# Reading a nanobody interface on a dynein light chain, mutation by mutation

The target is a dynein light chain from Panagrolaimomorpha, and the binder is a nanobody, numbered here sequentially along its chain rather than by an antibody scheme.

Target sequence: MKALTSPTLSSSSTSSTTINDDSIEPRITIKTVETENQKLLYAQQIIRELILSGKREEKDVAAKLKQSFDKTFGGTWHCIVGTSFGANLTHLENSFLYFYVENFAVMIFKCV

Starting nanobody: EVQLVESGGGLVQAGGSLRLSCVASGITLSNRSVAWYRQPPGNERDWVATIVGSLTFYADSVKGRFTVSRDNAKNTLYLQMNSLEPEDTATYYCWDLLIDIWGQGTLVTVSS

Modelled complex:
């Protein structure tokens, strides 16, 4: 899995051992949201935290997002993180999020 | 090395209020996803409330009665519990998503 990176952020994270700017935010682009807006806001905040903490492996980010959604909202959620993928799936009503963090796609959903 | 320590539990009459505290050491709580859960006697641990960034999220059963907040200067998460009901009786835990750790819990007993 490639780490979640921002072209704008990479030089900042590389250059500073004494200056960490917690206000630097990854660019997020919303693609499709079929759930309550609060879940979208929640997902955005969780992924910002993961990126700022240096957790960058796609598999690990997906695992933490899934863990967080399962623990907070209940049920069994699934999460895909990657730079390029196609997906064809059927999800439960009101249980689908799809957005980008810079060039990484993030898809979170419930099935059955 | 990292610890979350809950306190503030006790016996309270129905309709009363309590404020729980969760003090963190070894990590800084600002901008992290930190949550309250509760475990009623003989039952599973249920989500109560989460704070991440400046946003707060609540389980339906506590919405309007409980308020989660954070004091960054004291590195402390709070749960203000108002209008307590006997069904709120539980051991309350705080949880940090990123490192997936729990505190030891603090018991809240609500008498009728």
């Amino acid at each position: 899995m490639k780490a979640l990176t921002s072209p704008t952020l990479s030089s900042s994270s590389t250059s500073s051992t004494t200056i960490n700017d917690d206000s630097i935010e990854p660019r997020i682009t919303i693609k499709t949201v079929e759930t309550e807006n609060q879940k979208l806001l929640y997902a955005q905040q969780i992924i910002r935290e993961l990126i700022l903490s240096g957790k960058r492996e796609e598999k690990d980010v997906a695992a933490k997002l899934k863990q967080s959604f399962d623990k907070t909202f209940g049920g069994t959620w699934h999460c895909i993180v990657g730079t390029s993928f196609g997906a064809n799936l059927t999800h439960l009503e009101n249980s689908f999020l799809y957005f980008y963090v810079e060039n990484f796609a993030v898809m979170i959903f419930k099935c059955v | 090395e990292v610890q979350l320590v809950e306190s503030g539990g006790g016996l309270v009459q129905a309709g009363g209020s309590l404020r729980l505290s969760c003090v963190a050491s070894g990590i800084t709580l600002s901008n992290r996803s930190v949550a309250w859960y509760r475990q009623p006697p003989g039952n599973e641990r249920d989500w109560v409330a989460t704070i991440v960034g400046s946003l707060t999220f609540y389980a339906d059963s506590v919405k309007g009665r409980f308020t989660v907040s954070r004091d960054n200067a004291k590195n402390t998460l709070y749960l203000q519990m108002n209008s307590l009901e006997p069904e709120d009786t539980a051991t309350y835990y705080c949880w940090d998503l990123l490192i997936d750790i729990w505190g030891q819990g603090t018991l809240v007993t609500v008498s009728s």

Every structure and every outcome below was computed; nobody measured binding, so the comparisons are predictions about the interface.

## T50->H, L55->Q and L97->D

This mutant changed two CDR2 residues, T50->H and L55->Q, and one CDR3 residue, L97->D, and the modelled interface deteriorated greatly. The starting sequence therefore remained the parent sequence. There, T50 rested against the target's Y42, L55 made only slight contact with Q45, and L97 lay against I46 and S68 while its backbone hydrogen-bonded to K64. The mutant had no reliably predicted placement, so its new contacts cannot be read. A likely contributor is D97, which put a negative charge where a greasy side chain had met I46, but the three mutations were not separated.

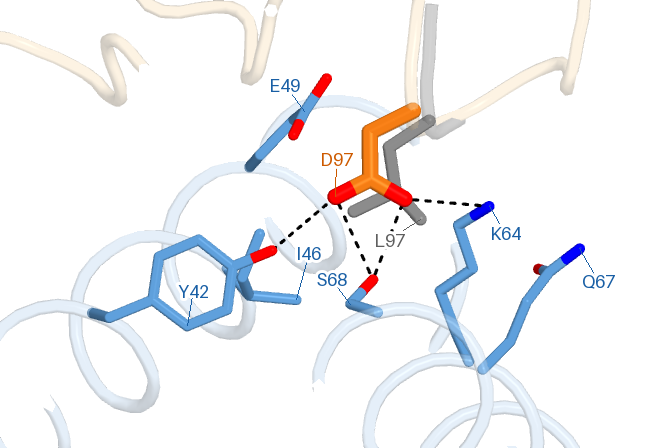
Close-up of L97->D, with the old side chain in gray, the new one in orange and target residues, including I46, K64 and S68, in blue. In every panel, a dashed line is a polar contact in that particular model; only those that persist from model to model count as bonds in the text.

## R32->K, S33->L, V52->I and L97->F

With R32->K and S33->L in CDR1, V52->I in CDR2 and L97->F in CDR3, the modelled interface stayed about the same, and the parent sequence was kept. K32 touched E49 as lightly as R32 had. L33 preserved the backbone hydrogen bond to E49, and I52 still covered Q45. F97 kept the contacts of L97 and added L50 and the side chain of K64, probably because its ring is larger. That wider contact brought no overall gain in this combination.

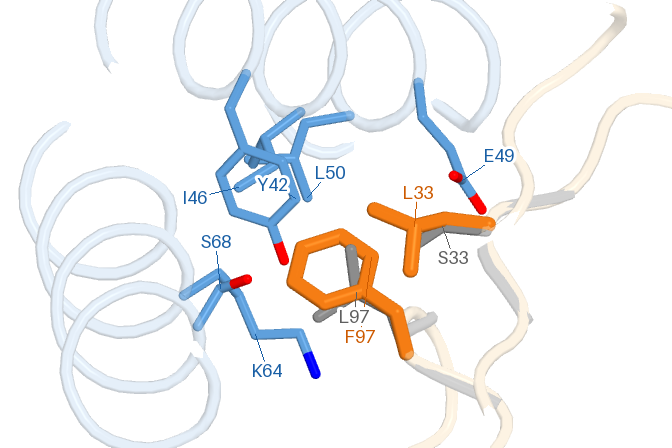
Close-up of L97->F and S33->L, with the old binder laid onto the new pose and target residues including I46, E49, L50 and K64 drawn.

## L55->M, L97->I and D100->E

The next mutant combined L55->M in CDR2 with L97->I and D100->E in CDR3, and its modelled interface deteriorated. The parent sequence stood. Its D100 hydrogen-bonded to Q67 and formed a salt bridge with K71, while L97 held its place against I46 and S68. All three replacements were conservative: M and I are still nonpolar, and E keeps the negative charge. No trustworthy pose emerged, so the contacts do not explain the loss or say which mutation mattered.

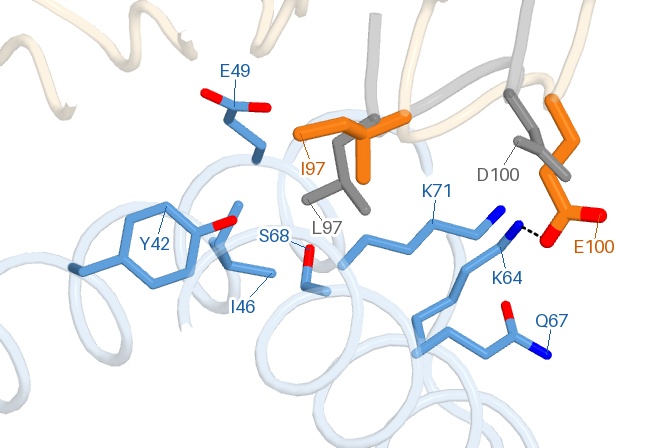
Close-up of L97->I and D100->E, with target residues including I46, K64, Q67 and K71.

## S33->N, F57->L and L97->F

Here S33->N in CDR1, F57->L in CDR2 and L97->F in CDR3 were made together, and the modelled interface improved. This mutant became the new parent sequence. S33 had offered only a backbone hydrogen bond to E49; N33 kept it, added a hydrogen bond to Y42, and lay against Y42 and I46. F97 again reached L50 and K64 as well as I46 and S68. L57 gave up contact with L41 but stayed on Q38 and Y42, and the unchanged L55 now met Y42. The salt bridge from D100 to K71 disappeared, so the improvement came despite a loss. The polar amide of N33 plausibly suits Y42, though the three mutations share the credit.

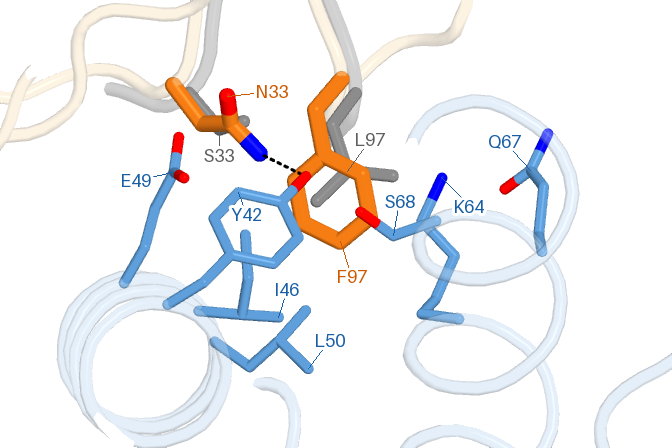
Close-up of L97->F and S33->N, with target residues including Y42, I46, E49, L50 and K64.

## G53->R and W95->E

G53->R in CDR2 and W95->E in CDR3 together improved the modelled interface, and the parent sequence now carried both. G53 had scarcely met Q45; R53 lay against it and formed a salt bridge with E25. At position 95, a tryptophan resting on K71 gave way to a glutamate salt-bridged to the same lysine. D100 also gained a salt bridge, to K64. Some contacts went the other way: N33 left I46, L55 left Q45, and Y37 lost its hydrogen bond to the backbone of K71. The likeliest common thread is charge pairing, since each new side chain faced a target residue of opposite charge.

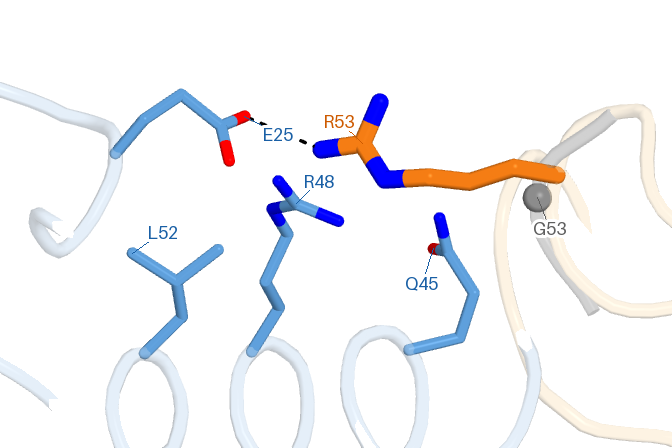
Close-up of G53->R, with the target's E25, Q45 and R48 among the residues drawn.

## R32->T and L55->K

When R32->T in CDR1 was paired with L55->K in CDR2, the modelled interface deteriorated greatly, leaving the parent sequence in place. R32 had made only marginal contact with E49, whereas L55 by now rested against L41 and Y42. The model gave no dependable placement for the mutant. A charged lysine is probably a poor replacement for a nonpolar side chain beside L41, but this pair alone cannot assign the blame.

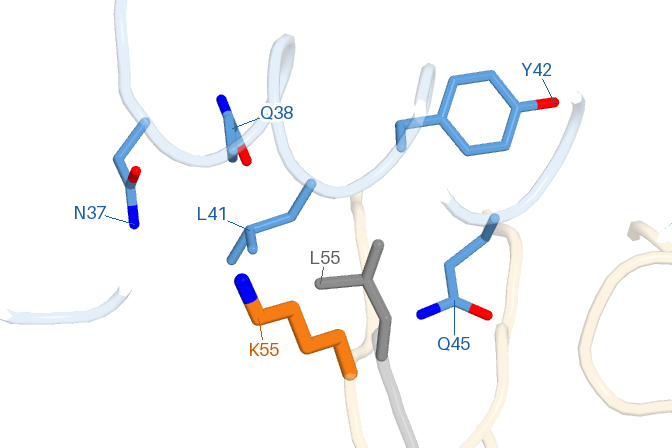
Close-up of L55->K, with the mutant laid onto the earlier design's pose and target residues including Q38, L41, Y42 and Q45.

## N33->L, R53->S and E95->W

N33->L in CDR1, R53->S in CDR2 and E95->W in CDR3 were tried together; the modelled interface deteriorated, and the parent sequence was retained. L33 covered Y42 and I46 and kept its backbone hydrogen bond to E49, but the hydrogen bond to Y42 was gone. S53 had only a faint contact with Q45 and no partner in E25. W95 rested on K71 in place of the salt bridge. Y37 recovered its hydrogen bond to the K71 backbone, and D100 switched its salt bridge from K64 to K71. Losing two charged side chains that had opposite-charge partners may explain the decline.

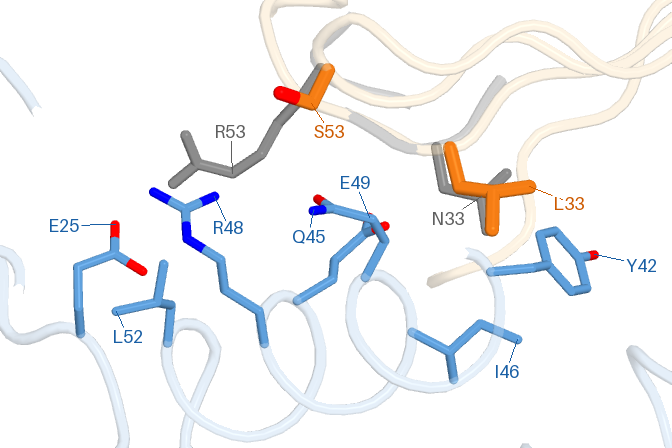
Close-up of N33->L and R53->S, with target residues including E25, Y42, I46 and E49.

## V52->Y, R53->E and E95->W

This mutant carried V52->Y and R53->E in CDR2 plus E95->W in CDR3, and the modelled interface deteriorated greatly. The parent sequence did not change. Y52 actually made more contacts than V52: it added I46 and E49 to Y42 and Q45, with hydrogen bonds to E49 and to the backbone of Q45. E53 exchanged the salt bridge to E25 for one to R48. Against this, W95 only grazed K71, N33 lost its backbone hydrogen bond to E49, and D100 lost its salt bridge to K64. Those losses may outweigh the gains, a reminder that counting contacts at one residue can mislead.

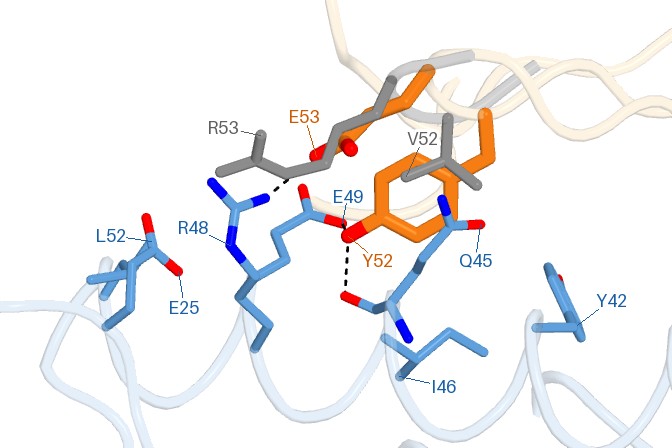
Close-up of V52->Y and R53->E, with target residues including E25, Q45, R48 and E49.

## R32->W, V52->E, E95->G and F97->L

Four mutations, R32->W in CDR1, V52->E in CDR2, and E95->G and F97->L in CDR3, left the modelled interface greatly deteriorated. The parent sequence was carried forward again. In it, V52 lay against Y42 and Q45, E95 held K71 by a salt bridge, and F97 spanned I46, L50, K64 and S68. No convincing pose was predicted for the mutant. Glycine has no side chain with which to hold K71, which is one plausible cost among several.

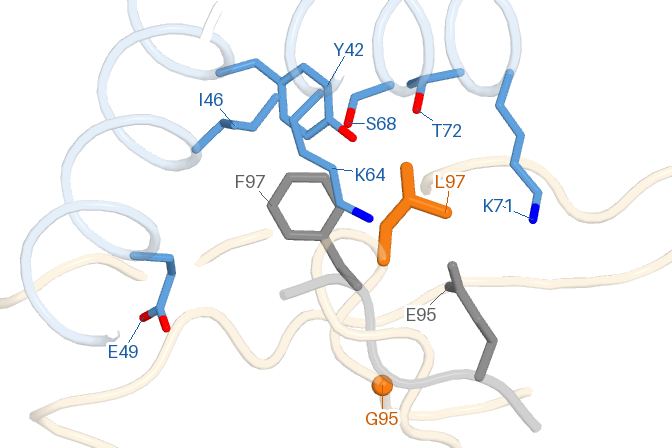
Close-up of F97->L and E95->G, with target residues including I46, K64, S68 and K71.

## R32->K, N33->Y, V52->A and L98->M

R32->K and N33->Y in CDR1, V52->A in CDR2 and L98->M in CDR3 made up the next mutant, whose modelled interface deteriorated. The parent sequence survived. Y33 hydrogen-bonded to E49 and lay against Q45 and E49, but gave up both the hydrogen bond to Y42 and the backbone one to E49. A52 no longer reached Y42, as might be expected of a smaller side chain. M98 kept E49 but lost S53, F97 exchanged L50 and K64 for Y42, and K32 had no lasting contact.

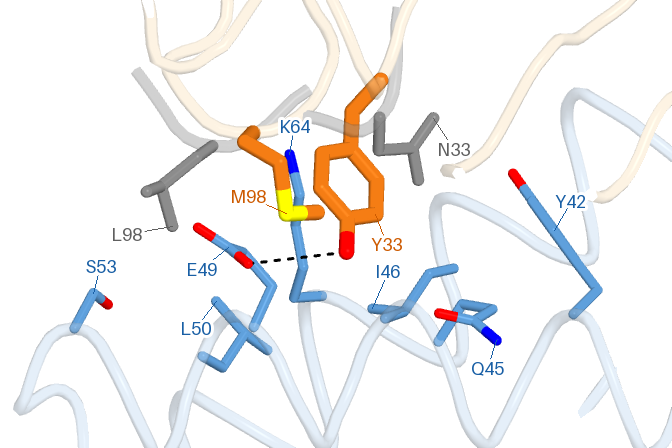
Close-up of L98->M and N33->Y, with target residues including Y42, Q45, E49 and S53.

## L55->M and L98->Y

L55->M in CDR2 together with L98->Y in CDR3 caused a large deterioration in the modelled interface, so the parent sequence was unchanged. M55 widened its contact from L41 and Y42 to include Q38 and Q45. Y98 left E49 and S53 for L50, and its backbone took up a hydrogen bond to K64. F97 meanwhile lost its own backbone hydrogen bond to K64 and its contact with L50, and D100 moved its salt bridge from K64 to K71. The bulkier tyrosine may have displaced F97, though the pair was not separated.

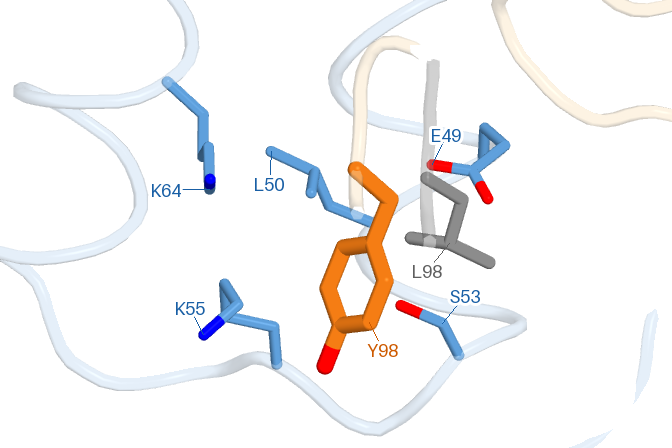
Close-up of L98->Y, with target residues including E49, L50, S53 and K64.

## R32->H, L55->F, L57->P and L98->G

With R32->H in CDR1, L55->F and L57->P in CDR2, and L98->G in CDR3, the modelled interface again deteriorated greatly. The parent sequence held. Its L57 touched Q38, Y42 and F73, alongside L55 on L41 and Y42, and L98 on E49 and S53. The predicted complex was too uncertain to show what replaced these contacts. Glycine at 98 removes a nonpolar side chain, a probable loss, but any of the four could have contributed.

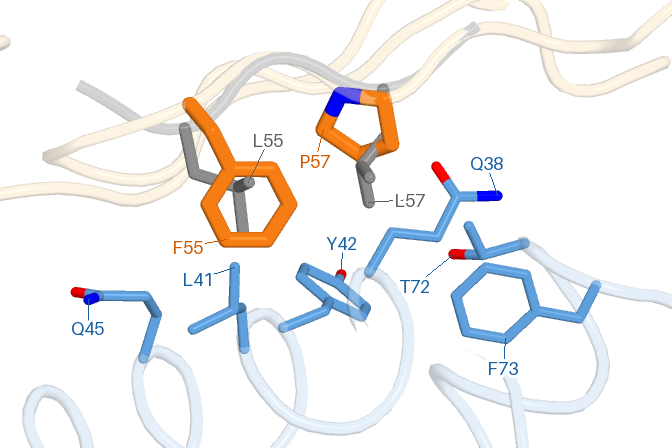
Close-up of L55->F and L57->P, with the mutant laid onto the earlier design's pose and target residues including Q38, L41, Y42 and F73.

## R32->K, E95->W and L98->Y

R32->K in CDR1 joined E95->W and L98->Y in CDR3, and the modelled interface deteriorated greatly; the parent sequence remained. Locally, Y98 looked well supplied: it met L50, S53 and K55, hydrogen-bonded to the backbone of S53, and made a backbone hydrogen bond to K64. W95 lay on K71 without the former salt bridge, and D100 moved its salt bridge from K64 to K71. K32 brushed E49 and S53. These contacts do not account for so large a loss.

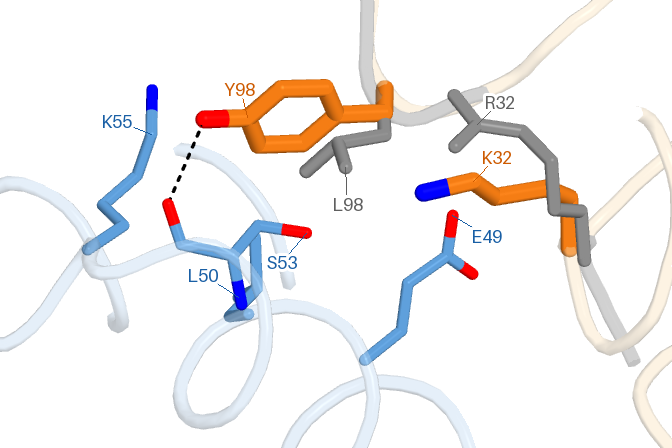
Close-up of L98->Y and R32->K, with the target's E49, L50, S53 and K55.

## R32->T and E95->Y

R32->T in CDR1 and E95->Y in CDR3 left the modelled interface about the same, and the parent sequence was not replaced. T32 touched E49 as faintly as R32. Y95 gave up the salt bridge but rested on K71, while Y37 regained its hydrogen bond to the K71 backbone and N33 and T50 both came against Y42. F97 lost contact with I46, L50 and the side chain of K64. These gains and losses may roughly cancel.

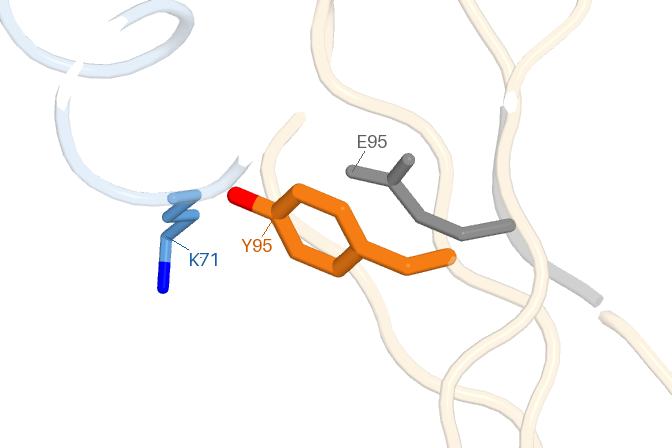
Close-up of E95->Y, with the target's K71.

## R32->H, R53->T, L55->T and L98->M

This mutant placed R32->H in CDR1, R53->T and L55->T in CDR2, and L98->M in CDR3, and its modelled interface deteriorated greatly. The parent sequence stayed. The prediction gave no firm position for the new side chains. Threonine is uncharged, so T53 could not maintain the salt bridge R53 had made with E25; that is a likely cost, but not a proven cause within a group of four.

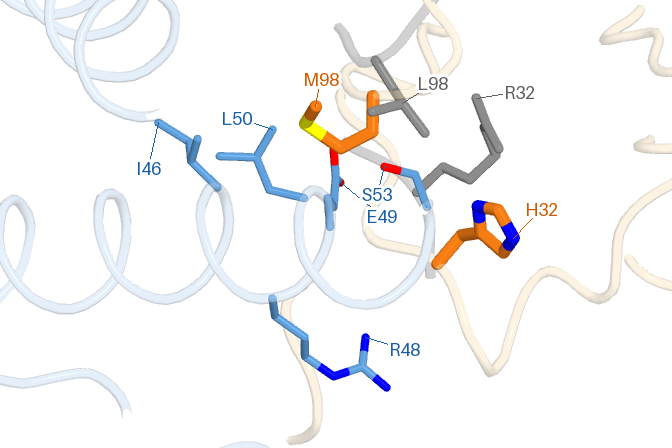
Close-up of L98->M and R32->H, with target residues including R48, E49, L50 and S53.

## N33->Y, L57->S, E95->Q and F97->L

N33->Y in CDR1, L57->S in CDR2, and E95->Q and F97->L in CDR3 together brought a large deterioration in the modelled interface. The parent sequence was kept. Once more, no pose was reliable enough to interpret. Q95 resembles glutamate in size but lacks its charge, so the salt bridge to K71 would be lost. S57 also put a small polar side chain where L57 had met Q38, Y42 and F73.

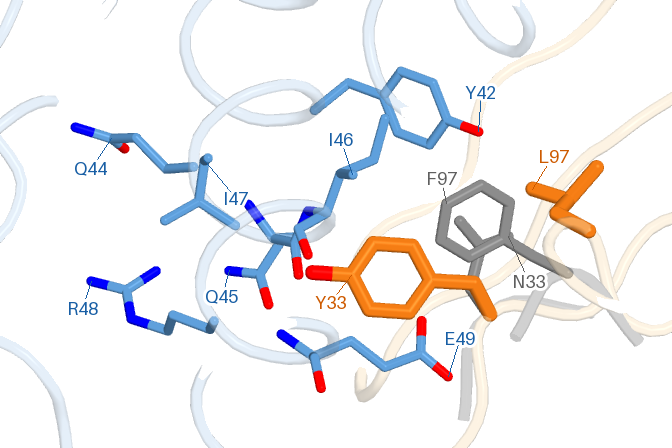
Close-up of N33->Y and F97->L, with the mutant laid onto the earlier design's pose and target residues including Y42, Q45, I46 and E49.

## R32->F, L55->E and L98->Y

R32->F in CDR1, L55->E in CDR2 and L98->Y in CDR3 produced another large deterioration in the modelled interface, and the parent sequence persisted. F32 found I46 and E49, and Y98 hydrogen-bonded to E49. But E55 abandoned L41 and Y42 for Q45, a shift consistent with a charged side chain avoiding a nonpolar neighbour. F97 lost its backbone hydrogen bond to K64, and D100 its salt bridge to the same lysine.

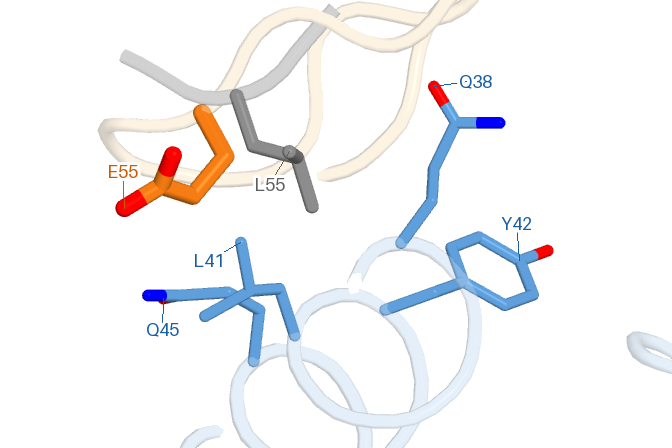
Close-up of L55->E, with the target's Q38, L41, Y42 and Q45.

## S30->G, V52->I, T56->E and E95->M

S30->G in CDR1, V52->I and T56->E in CDR2, and E95->M in CDR3 improved the modelled interface, and this mutant became the parent sequence. I52 kept Y42 and Q45 and added I46, fitting its slightly larger nonpolar side chain. E56 gained a hydrogen bond to Q38 through its backbone, so its acidic side chain cannot be credited with that contact. M95 lay against K71 instead of pairing with its charge. Y37 regained the K71 backbone, and N33 and T50 came against Y42, while F97 lost I46, L50 and the side chain of K64. Position 30 had no steady contact before or after. The four contributions remain unseparated.

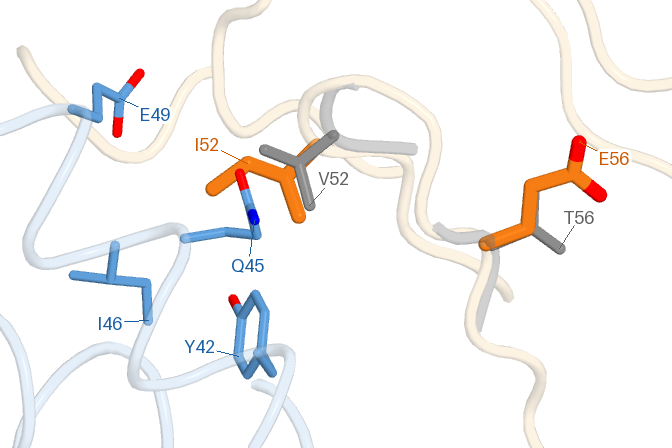
Close-up of V52->I and T56->E, with the target's Y42, Q45, I46 and E49.

## N33->R and R53->N

N33->R in CDR1 and R53->N in CDR2 made the modelled interface deteriorate, so the parent sequence stood. R33 hydrogen-bonded to Y42 and S68, lay against Y42 and I46, and formed a salt bridge with E49, but it also brought a positive charge near K64. N53 hydrogen-bonded to Q45 yet lost the salt bridge to E25. Elsewhere, T50 left Y42, I52 left I46, and F97 lost its backbone hydrogen bond to K64. The new repulsion near K64 may have offset some of R33's gains.

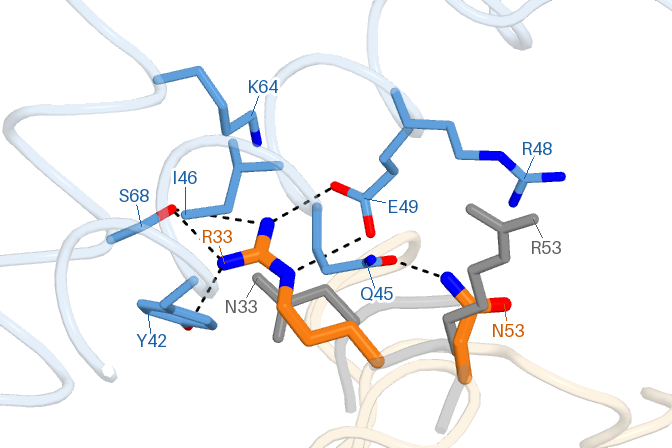
Close-up of N33->R and R53->N, with target residues including Y42, Q45, E49 and K64.

## The best design

The best design was the mutant that introduced G30, I52, E56 and M95 on top of the earlier N33, R53, L57 and F97. Its modelled interface was far better than that of the starting nanobody.

Final nanobody: EVQLVESGGGLVQAGGSLRLSCVASGITLGNRNVAWYRQPPGNERDWVATIIRSLELYADSVKGRFTVSRDNAKNTLYLQMNSLEPEDTATYYCMDFLIDIWGQGTLVTVSS

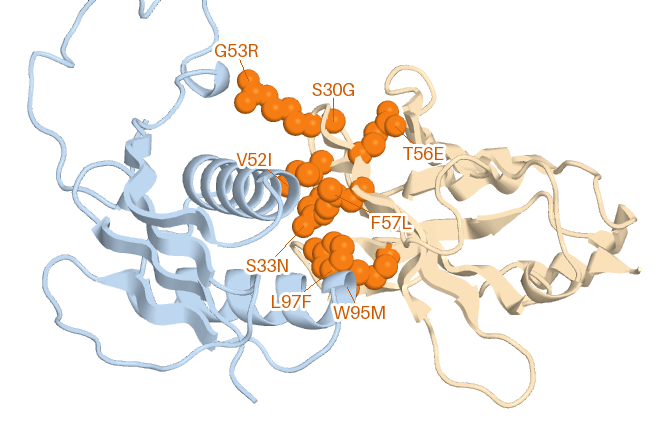
The whole final complex, with the target in pale blue, the binder in pale orange and the side chains that differ from the start as orange spheres.

## What this target wants from a binder

The predictions favor a nonpolar CDR2 surface over the target's Q38, L41, Y42 and Q45. Leucine at binder position 55 is the safest choice: Q, M, K, F, T and E all appeared in mutants that lost, though always with other mutations. Leucine at 57 and isoleucine at 52 also belong to the best design; I52 was neutral in one combination and part of an improvement in another.

At 33, asparagine is favored for its hydrogen bond to Y42 and backbone bond to E49. Leucine, tyrosine and arginine there never accompanied an improvement. At 53, arginine can pair with E25, and every mutant that removed it did worse, again in company.

In CDR3, position 97 favors a large nonpolar side chain, with phenylalanine best supported, and aspartate looks risky. Leucine at 98 is worth keeping, since M, Y and G all occurred in losing mutants. Position 95, facing K71, is more permissive: glutamate and methionine both joined improvements, and tyrosine was neutral. Keeping D100 near K64 and K71 makes sense on charge, though its one replacement, glutamate, was never tested alone.

Positions 30 and 32 offer little evident leverage. Framework residues Y37 and W47 meet K71 and T72 but were never varied, so their importance is untested. Above all, the predictions favor judging the whole interface: several mutants gained local contacts and still deteriorated.